# Designing a minibinder for Bursicon-beta

The target is Bursicon-beta from Littorinimorpha.

Target sequence: MVMTLTLTLTFTLTLHSAGAQGNDNCQLIPVRENIIKETTVLHLNRQVQASCSAEVNLHKCEGQCESKVIPSVRHARGFRRDCRCCKEGTIRTRTVPLTRCFHNGELLVGVMDMAEVSDLESCSCVSCMN

Starting binder: MEKYVKFEYEGERYRLTLEEFERFAEKHFEEVYRDEEDGFVVYRDSDGNKYLIYKNMLAILLQ

Computed backbone of the complex, before any changes:
């Protein structure tokens, strides 16, 4: 009875830990990026060409995904490949203000523009063929 | 604080501080975008002019 209980608890704990998603480590990571846009802005009631920029908090997908090569009689070369890559899941479009606008290297005081950027909302391990 | 926004609305000329302009635009212009996370807002008047307000700055957008 005691040995049976001990063995059962050991197997139970092992089975519960097997619920993890293999060895995947594909994570959504905060990153700070400098967004730059060449545009025409209004400065002192005149249109001028400017390089407008801002540092923006965005996200990246980073990490590893489990890939496998398995013997298979269904494939011409005798192997099935399951290649998985850490890629974007969902994407959010953001509009960000560009608060530093330069004309010929000179900062245009009180001048801003906007840019649309795509930010990542999630990451997942998916087929590398997508 | 001493900067003024000059514009025309319904045939009348206005000269407002940025704070006054923001309250005016909230009542009379269309809010076309608001980002609470970054703290900026864009208003559009009836003529299609877009006004970006961010950190006590105002810019008129050409697009």
């Amino acid at each position: 009875m005691v040995m049976t209980l001990t063995l059962t608890l050991t197997f139970t704990l092992t089975l519960h830990s097997a619920g993890a998603q293999g060895n995947d480590n594909c994570q959504l990571i905060p990153v700070r990026e400098n967004i730059i846009k060449e545009t025409t802005v209004l400065h002192l009631n005149r249109q001028v060409q400017a390089s407008c920029s801002a540092e923006v908090n965005l996200h990246k997908c980073e990490g590893q995904c489990e890939s496998k090569v398995i013997p298979s009689v269904r494939h011409a070369r005798g192997f099935r490949r399951d290649c998985r890559c850490c890629k974007e899941g969902t994407i959010r479009t953001r509009t960000v203000p560009l608060t530093r606008c330069f004309h010929n290297g000179e900062l245009l005081v009180g001048v801003m523009d906007m840019a649309e950027v795509s930010d990542l909302e999630s990451c997942s391990c998916v087929s590398c063929m997508n | 604080m001493e900067k003024y926004v000059k514009f025309e609305y319904e045939g009348e000329r206005y000269r407002l501080t940025l704070e006054e302009f923001e309250r005016f635009a909230e009542k009379h212009f269309e809010e076309v975008y608001r980002d609470e996370e970054d703290g900026f807002v864009v208003y559009r008047d009836s003529d299609g002019n877009k006004y970006l307000i961010y950190k006590n700055m105002l810019a008129i957008l050409l697009q």

All structures and binding outcomes here are computed, not measured.

## Design 1

What does Arg15Glu + Arg23Glu + Met57Lys do to the starting binder, our first template?

Prediction: Modelled binding is about the same, so the template stays. Binder positions 15 and 23 make no lasting target contact. Met57, in strand 6, rests against target Gly110 and Met112, whereas lysine only grazes Met112, suggesting this contact is dispensable.

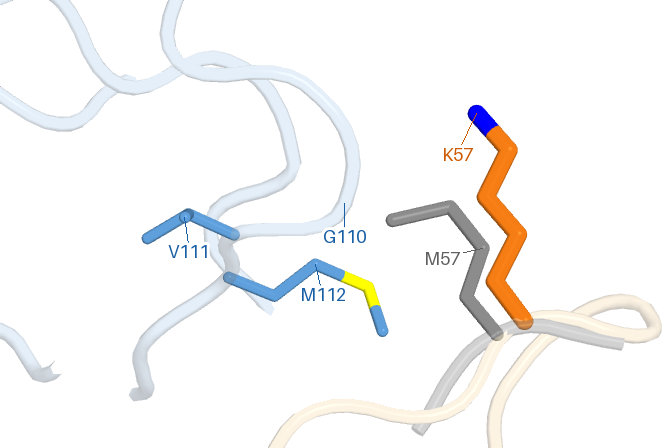
Met57Lys near target Gly110, Val111 and Met112, with old side chains gray, new ones orange and target residues blue. In every panel, a dashed line is a polar contact in that particular model; some don't hold up in repeat predictions, and the text doesn't count them.

## Design 2

How does Ala59Val + Leu61Ile + Leu62Ile fare?

Prediction: It is expected to be a weaker binder and is dropped. In the template, Ala59 meets target Met112, Leu61 meets Met114, and Leu62 covers Thr40, Val41, Leu42 and Gln47. The variant cannot be placed reliably. All three replacements branch near the backbone, which may fit poorly.

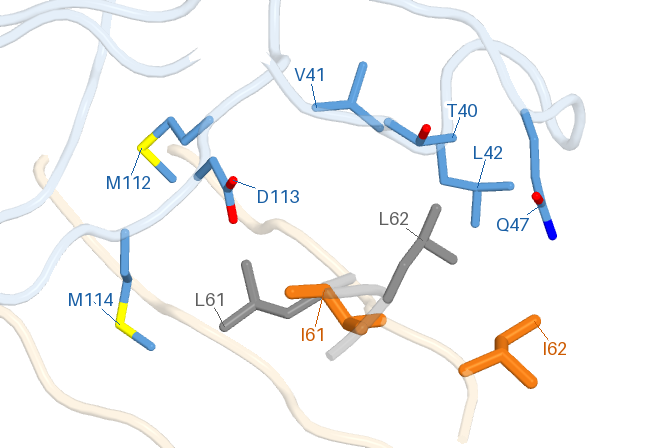
Leu62Ile and Leu61Ile, overlaid on the template's pose, near target Thr40–Leu42 and Met112–Met114.

## Design 3

What follows from Phe40Leu + Tyr54Ser + Leu58Lys?

Prediction: The modelled interaction gets much weaker, and the template stands. Binder Phe40 lies on target Thr95, Val96 and Pro97, Tyr54 on Pro97, Thr99 and Met112, and Leu58 skims Gly110 and Met112. No dependable pose emerges, plausibly because two broad rings are gone.

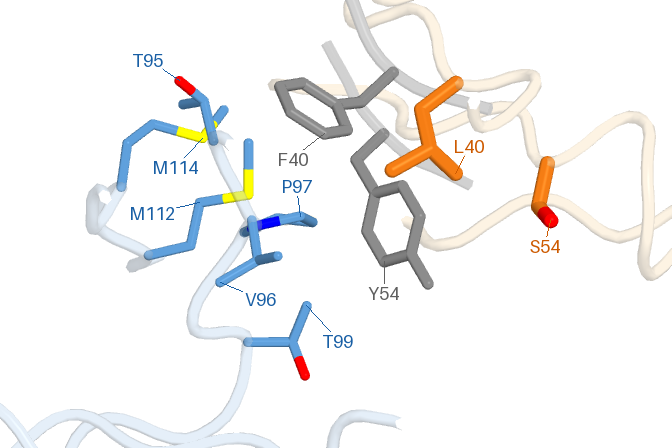
Phe40Leu and Tyr54Ser beside target Thr95–Pro97, Thr99 and Met112.

## Design 4

And Phe40Leu + Ala59Lys?

Prediction: The pair is predicted to weaken binding and is discarded. The pose is again uncertain. Leucine may cover target Thr95–Pro97 less well, or a long, charged lysine may suit the nonpolar Met112 poorly.

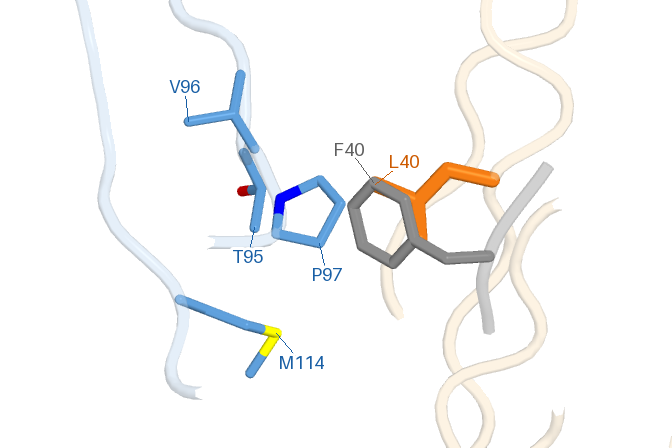
Phe40Leu beside target Thr95, Val96 and Pro97.

## Design 5

What does Tyr33His do in strand 3?

Prediction: Expected binding holds level, and the template is kept. Histidine preserves tyrosine's packing on target Thr95 but loses its hydrogen bond to that residue's backbone, so the bond appears to matter little.

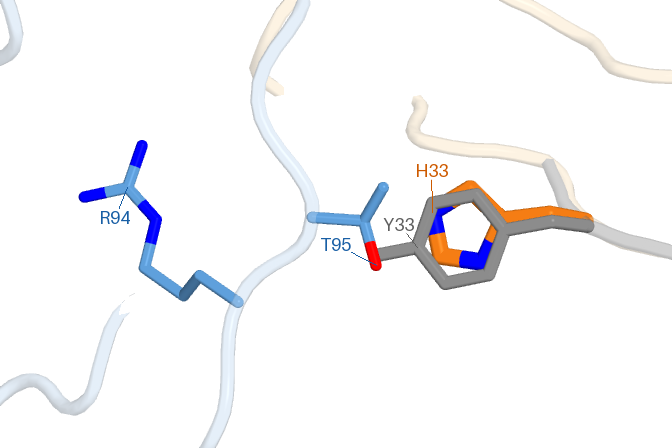
Tyr33His beside target Arg94 and Thr95.

## Design 6

How does Glu12Lys + Leu62Pro compare?

Prediction: The modelled interaction is essentially unchanged, so neither is adopted. Binder position 12 has no steady partner with either charge. Pro62 only brushes the target's Thr40–Leu42 and Gln47, where leucine packed, at no evident cost in this combination.

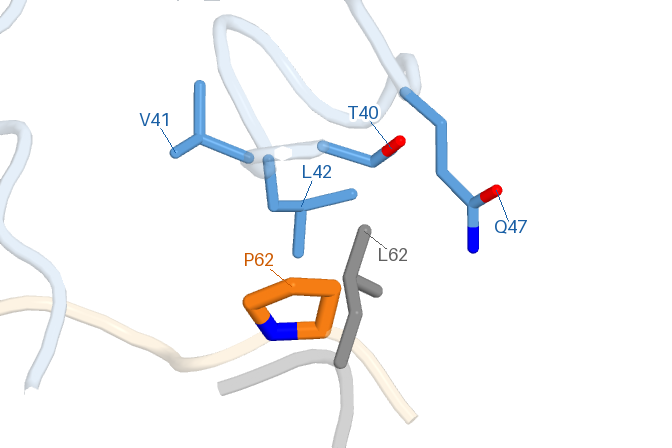
Leu62Pro near target Thr40, Val41, Leu42 and Gln47.

## Design 7

What comes of Ala59Leu + Leu61Tyr?

Prediction: A weaker binder is expected, and the template remains. Both changes add bulk where the binder meets target Met112 and Met114. Crowding could explain why no reliable pose is found.

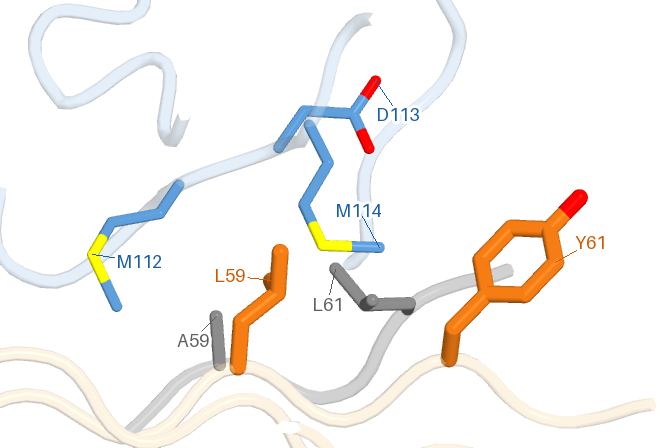
Ala59Leu and Leu61Tyr, overlaid on the template's pose, near target Met112–Met114.

## Design 8

Does Gln63Gly matter at the binder's C-terminus?

Prediction: Predicted binding stays much the same, as does the template. Neither residue holds a target contact, so removing the side chain probably costs little.

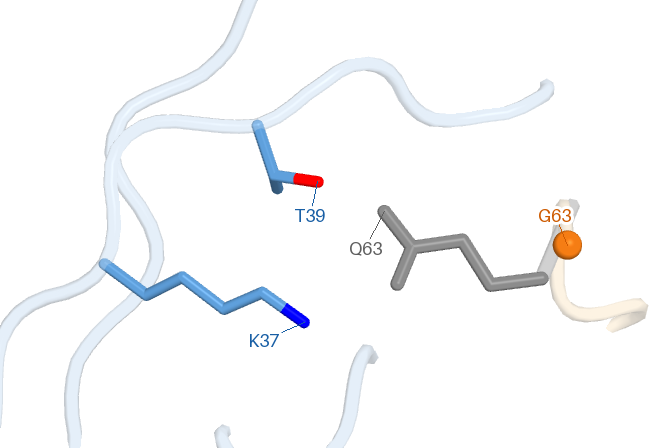
Gln63Gly with target Lys37 and Thr39.

## Design 9

What is the effect of Glu12Lys + Ile60Gln?

Prediction: It is predicted to strengthen binding greatly and becomes the template. Binder Lys12 makes no steady contact, while Gln60 lies against target Leu42 as isoleucine did. Binder Phe40 gains target Met114, Ala59 gains Val111, and Leu62 loses Val41, suggesting the binder settles differently. Glu12Lys brought no gain alongside Leu62Pro in design 6, which hints at Gln60, but neither change is tested alone.

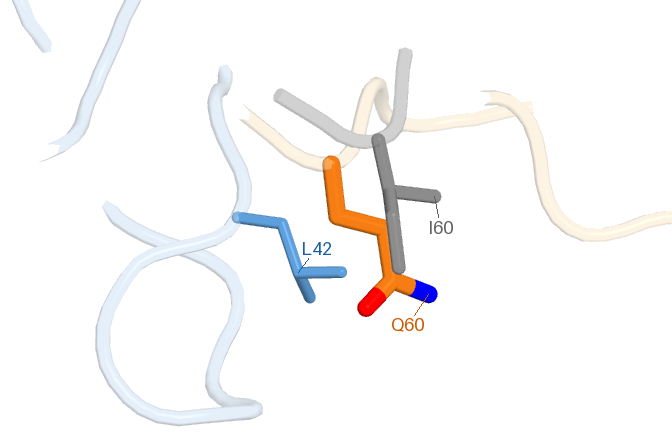
Ile60Gln beside target Leu42.

## Design 10

How does this template respond to Glu10Gln + Asp47Ser + Leu62Pro?

Prediction: The modelled interaction weakens, so the changes are set aside. Binder loop positions 10 and 47 lose negative charges but have no steady target partners. Position 62 trades target Thr40 and Gln47 for Val41 and Leu42, possibly a poorer fit.

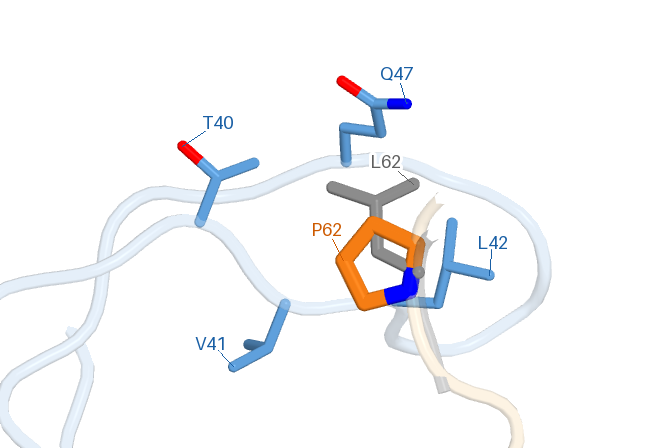
Leu62Pro beside target Thr40–Leu42 and Gln47.

## Design 11

What about Leu52Lys + Leu58Glu?

Prediction: This is expected to be a far weaker binder and is not kept. Binder Leu52, in strand 5, sits on target Met112 and Met114, with Leu58 at the edge of that patch. The pose becomes uncertain, perhaps because charges are costly to bury against methionines.

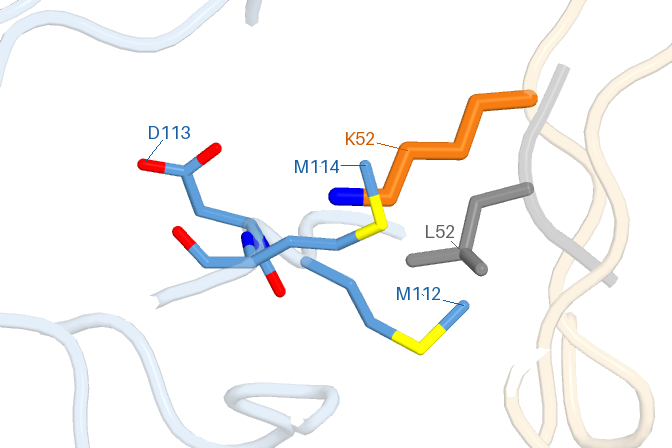
Leu52Lys, overlaid on the template's pose, near target Met112–Met114.

## Design 12

What does Leu62Pro do alone?

Prediction: It is predicted to weaken binding, so leucine stays. Proline again moves contact from target Thr40 and Gln47 to Val41 and Leu42. It could therefore account for design 10, although design 6 suggests its cost depends on the surrounding sequence.

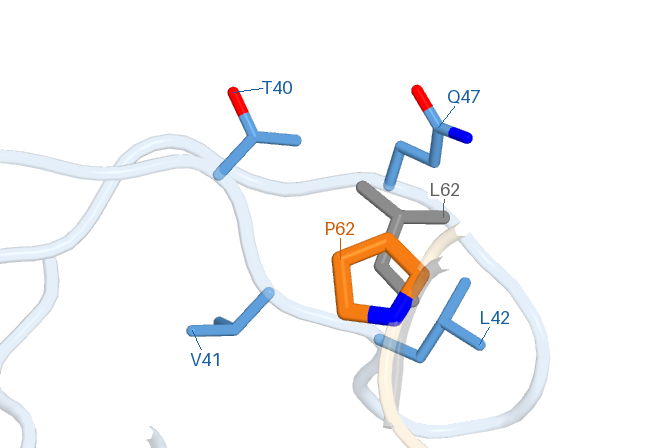
Leu62Pro with target Thr40, Val41, Leu42 and Gln47.

## Design 13

And Glu10Gln + Ile53Leu + Leu62Pro?

Prediction: The modelled interaction gets stronger, making this the template. Binder Pro62 packs only on target Val41, Tyr33 loses its packing on Thr95, and neither Gln10 nor Leu53 has a steady target contact. Contacts do not explain the gain. Comparison with designs 10 and 12 points toward Leu53, perhaps acting through the binder's fold, but does not isolate it.

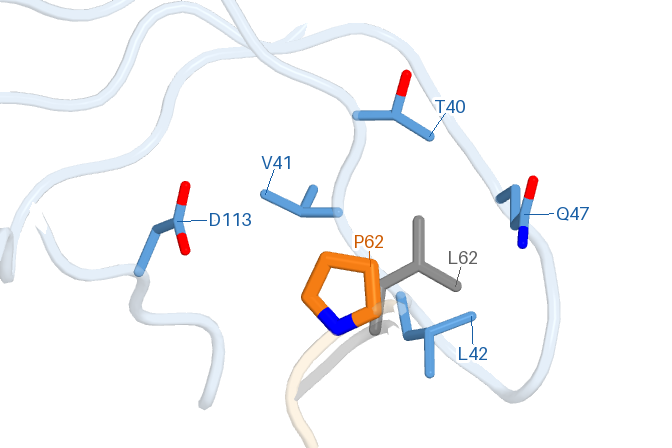
Leu62Pro near target Thr40–Leu42, Gln47 and Asp113.

## Design 14

How does Leu58Val + Ala59Val fare in strand 6?

Prediction: Binding is predicted to weaken sharply, and the template stands. Binder Val58 loses leucine's light touch on target Gly110 and Met112, while Val59 keeps Met112 but loses Val111. New contacts from binder Tyr33 to target Thr95, and from Leu61 to Asp113 and Met114, do not compensate. The valines may shift how this strand sits.

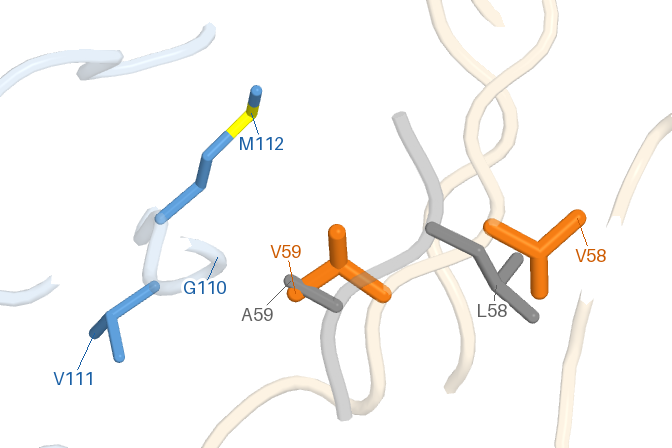
Ala59Val and Leu58Val beside target Gly110–Met112.

## Design 15

What results from Glu37Asp + Leu52Phe + Leu58Phe?

Prediction: A much weaker binder is expected, so all three are dropped. Binder Glu37 forms a salt bridge with target Arg92, which the shorter aspartate might not reach, and the phenylalanines could crowd target Met112 and Met114. Without a trustworthy pose, both remain conjectures.

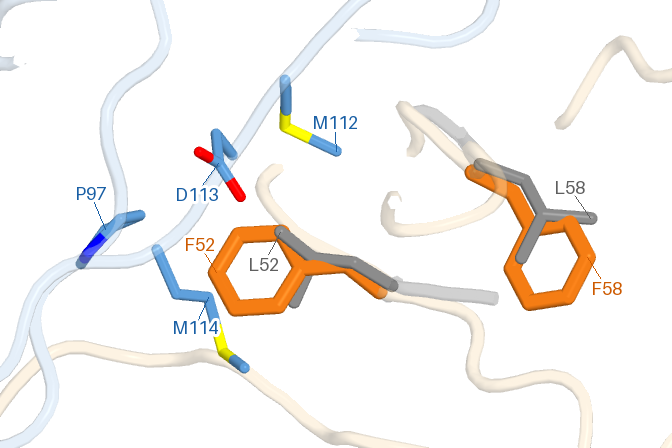
Leu52Phe and Leu58Phe near target Pro97 and Met112–Met114.

## Design 16

What does Asp35Ser do in strand 3?

Prediction: It is predicted to strengthen binding and joins the template. Serine, like aspartate, only grazes target Thr95. However, binder Tyr33 regains its packing on Thr95, and Glu37 now packs against target Arg94 and forms a salt bridge with it. Removing a nearby negative charge may let Glu37 settle there.

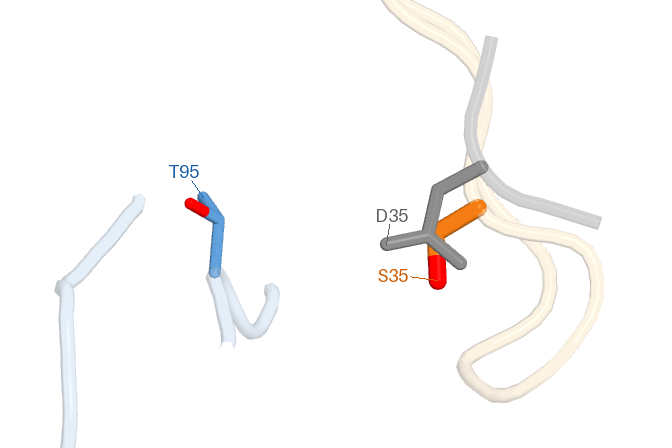
Asp35Ser near target Thr95.

## Design 17

How does Asp38Glu + Ala59Val compare?

Prediction: The modelled interaction gets weaker, and the template is retained. Binder Glu38 keeps the salt bridge to target Arg94 and adds contact with Val96, but Glu37 stops packing on Arg94. Binder Val59 keeps target Met112 and exchanges Val111 for Gly110. Either change could be responsible, though losing Val111 echoes design 14.

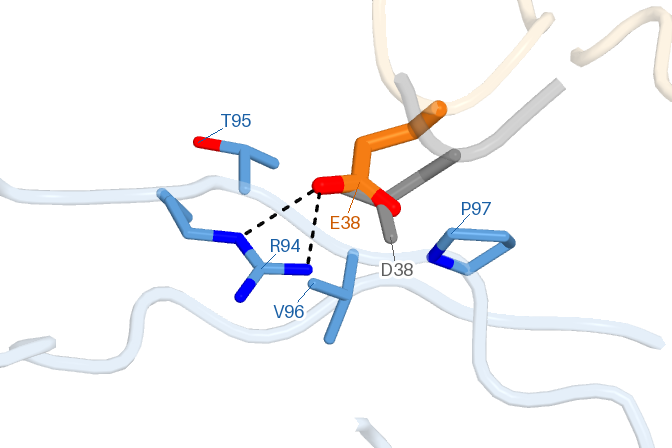
Asp38Glu beside target Arg94–Pro97.

## What this target wants

The best binder is design 16, carrying Glu10Gln + Glu12Lys + Asp35Ser + Ile53Leu + Ile60Gln + Leu62Pro. It is expected to bind far more strongly than the start, with a confidently modelled interface.

Final sequence: MEKYVKFEYQGKRYRLTLEEFERFAEKHFEEVYRSEEDGFVVYRDSDGNKYLLYKNMLAQLPQ

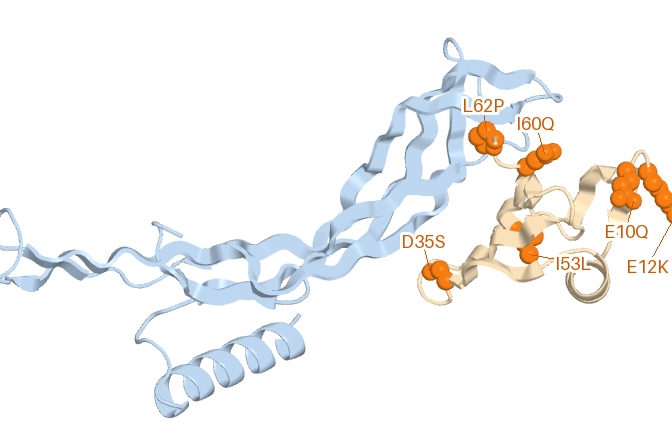
The final complex, with the target pale blue, the binder pale orange and side chains differing from the start as orange spheres.

The predictions favor a largely nonpolar sheet face: binder Val42, Leu52, Met57 and Ala59 against target Val111, Met112 and Met114, with aromatic Phe40 and Tyr54 covering the target strand from Thr95 to Thr99. Alongside, they favor acidic binder residues at 37 and 38 for target Arg92 and Arg94, with neutral serine at 35. Binder Gln60 and Pro62 meet target Leu42, though proline alone is unfavorable in design 12. Positions 33, 57 and 63 tolerate the replacements tried.

The predictions argue against enlarging binder Ala59, putting charges or rings in place of Leu52 and Leu58, and shrinking Phe40 or Tyr54. Every design doing so is modelled as weaker, but each combines several changes, so these cautions are less certain for any single position.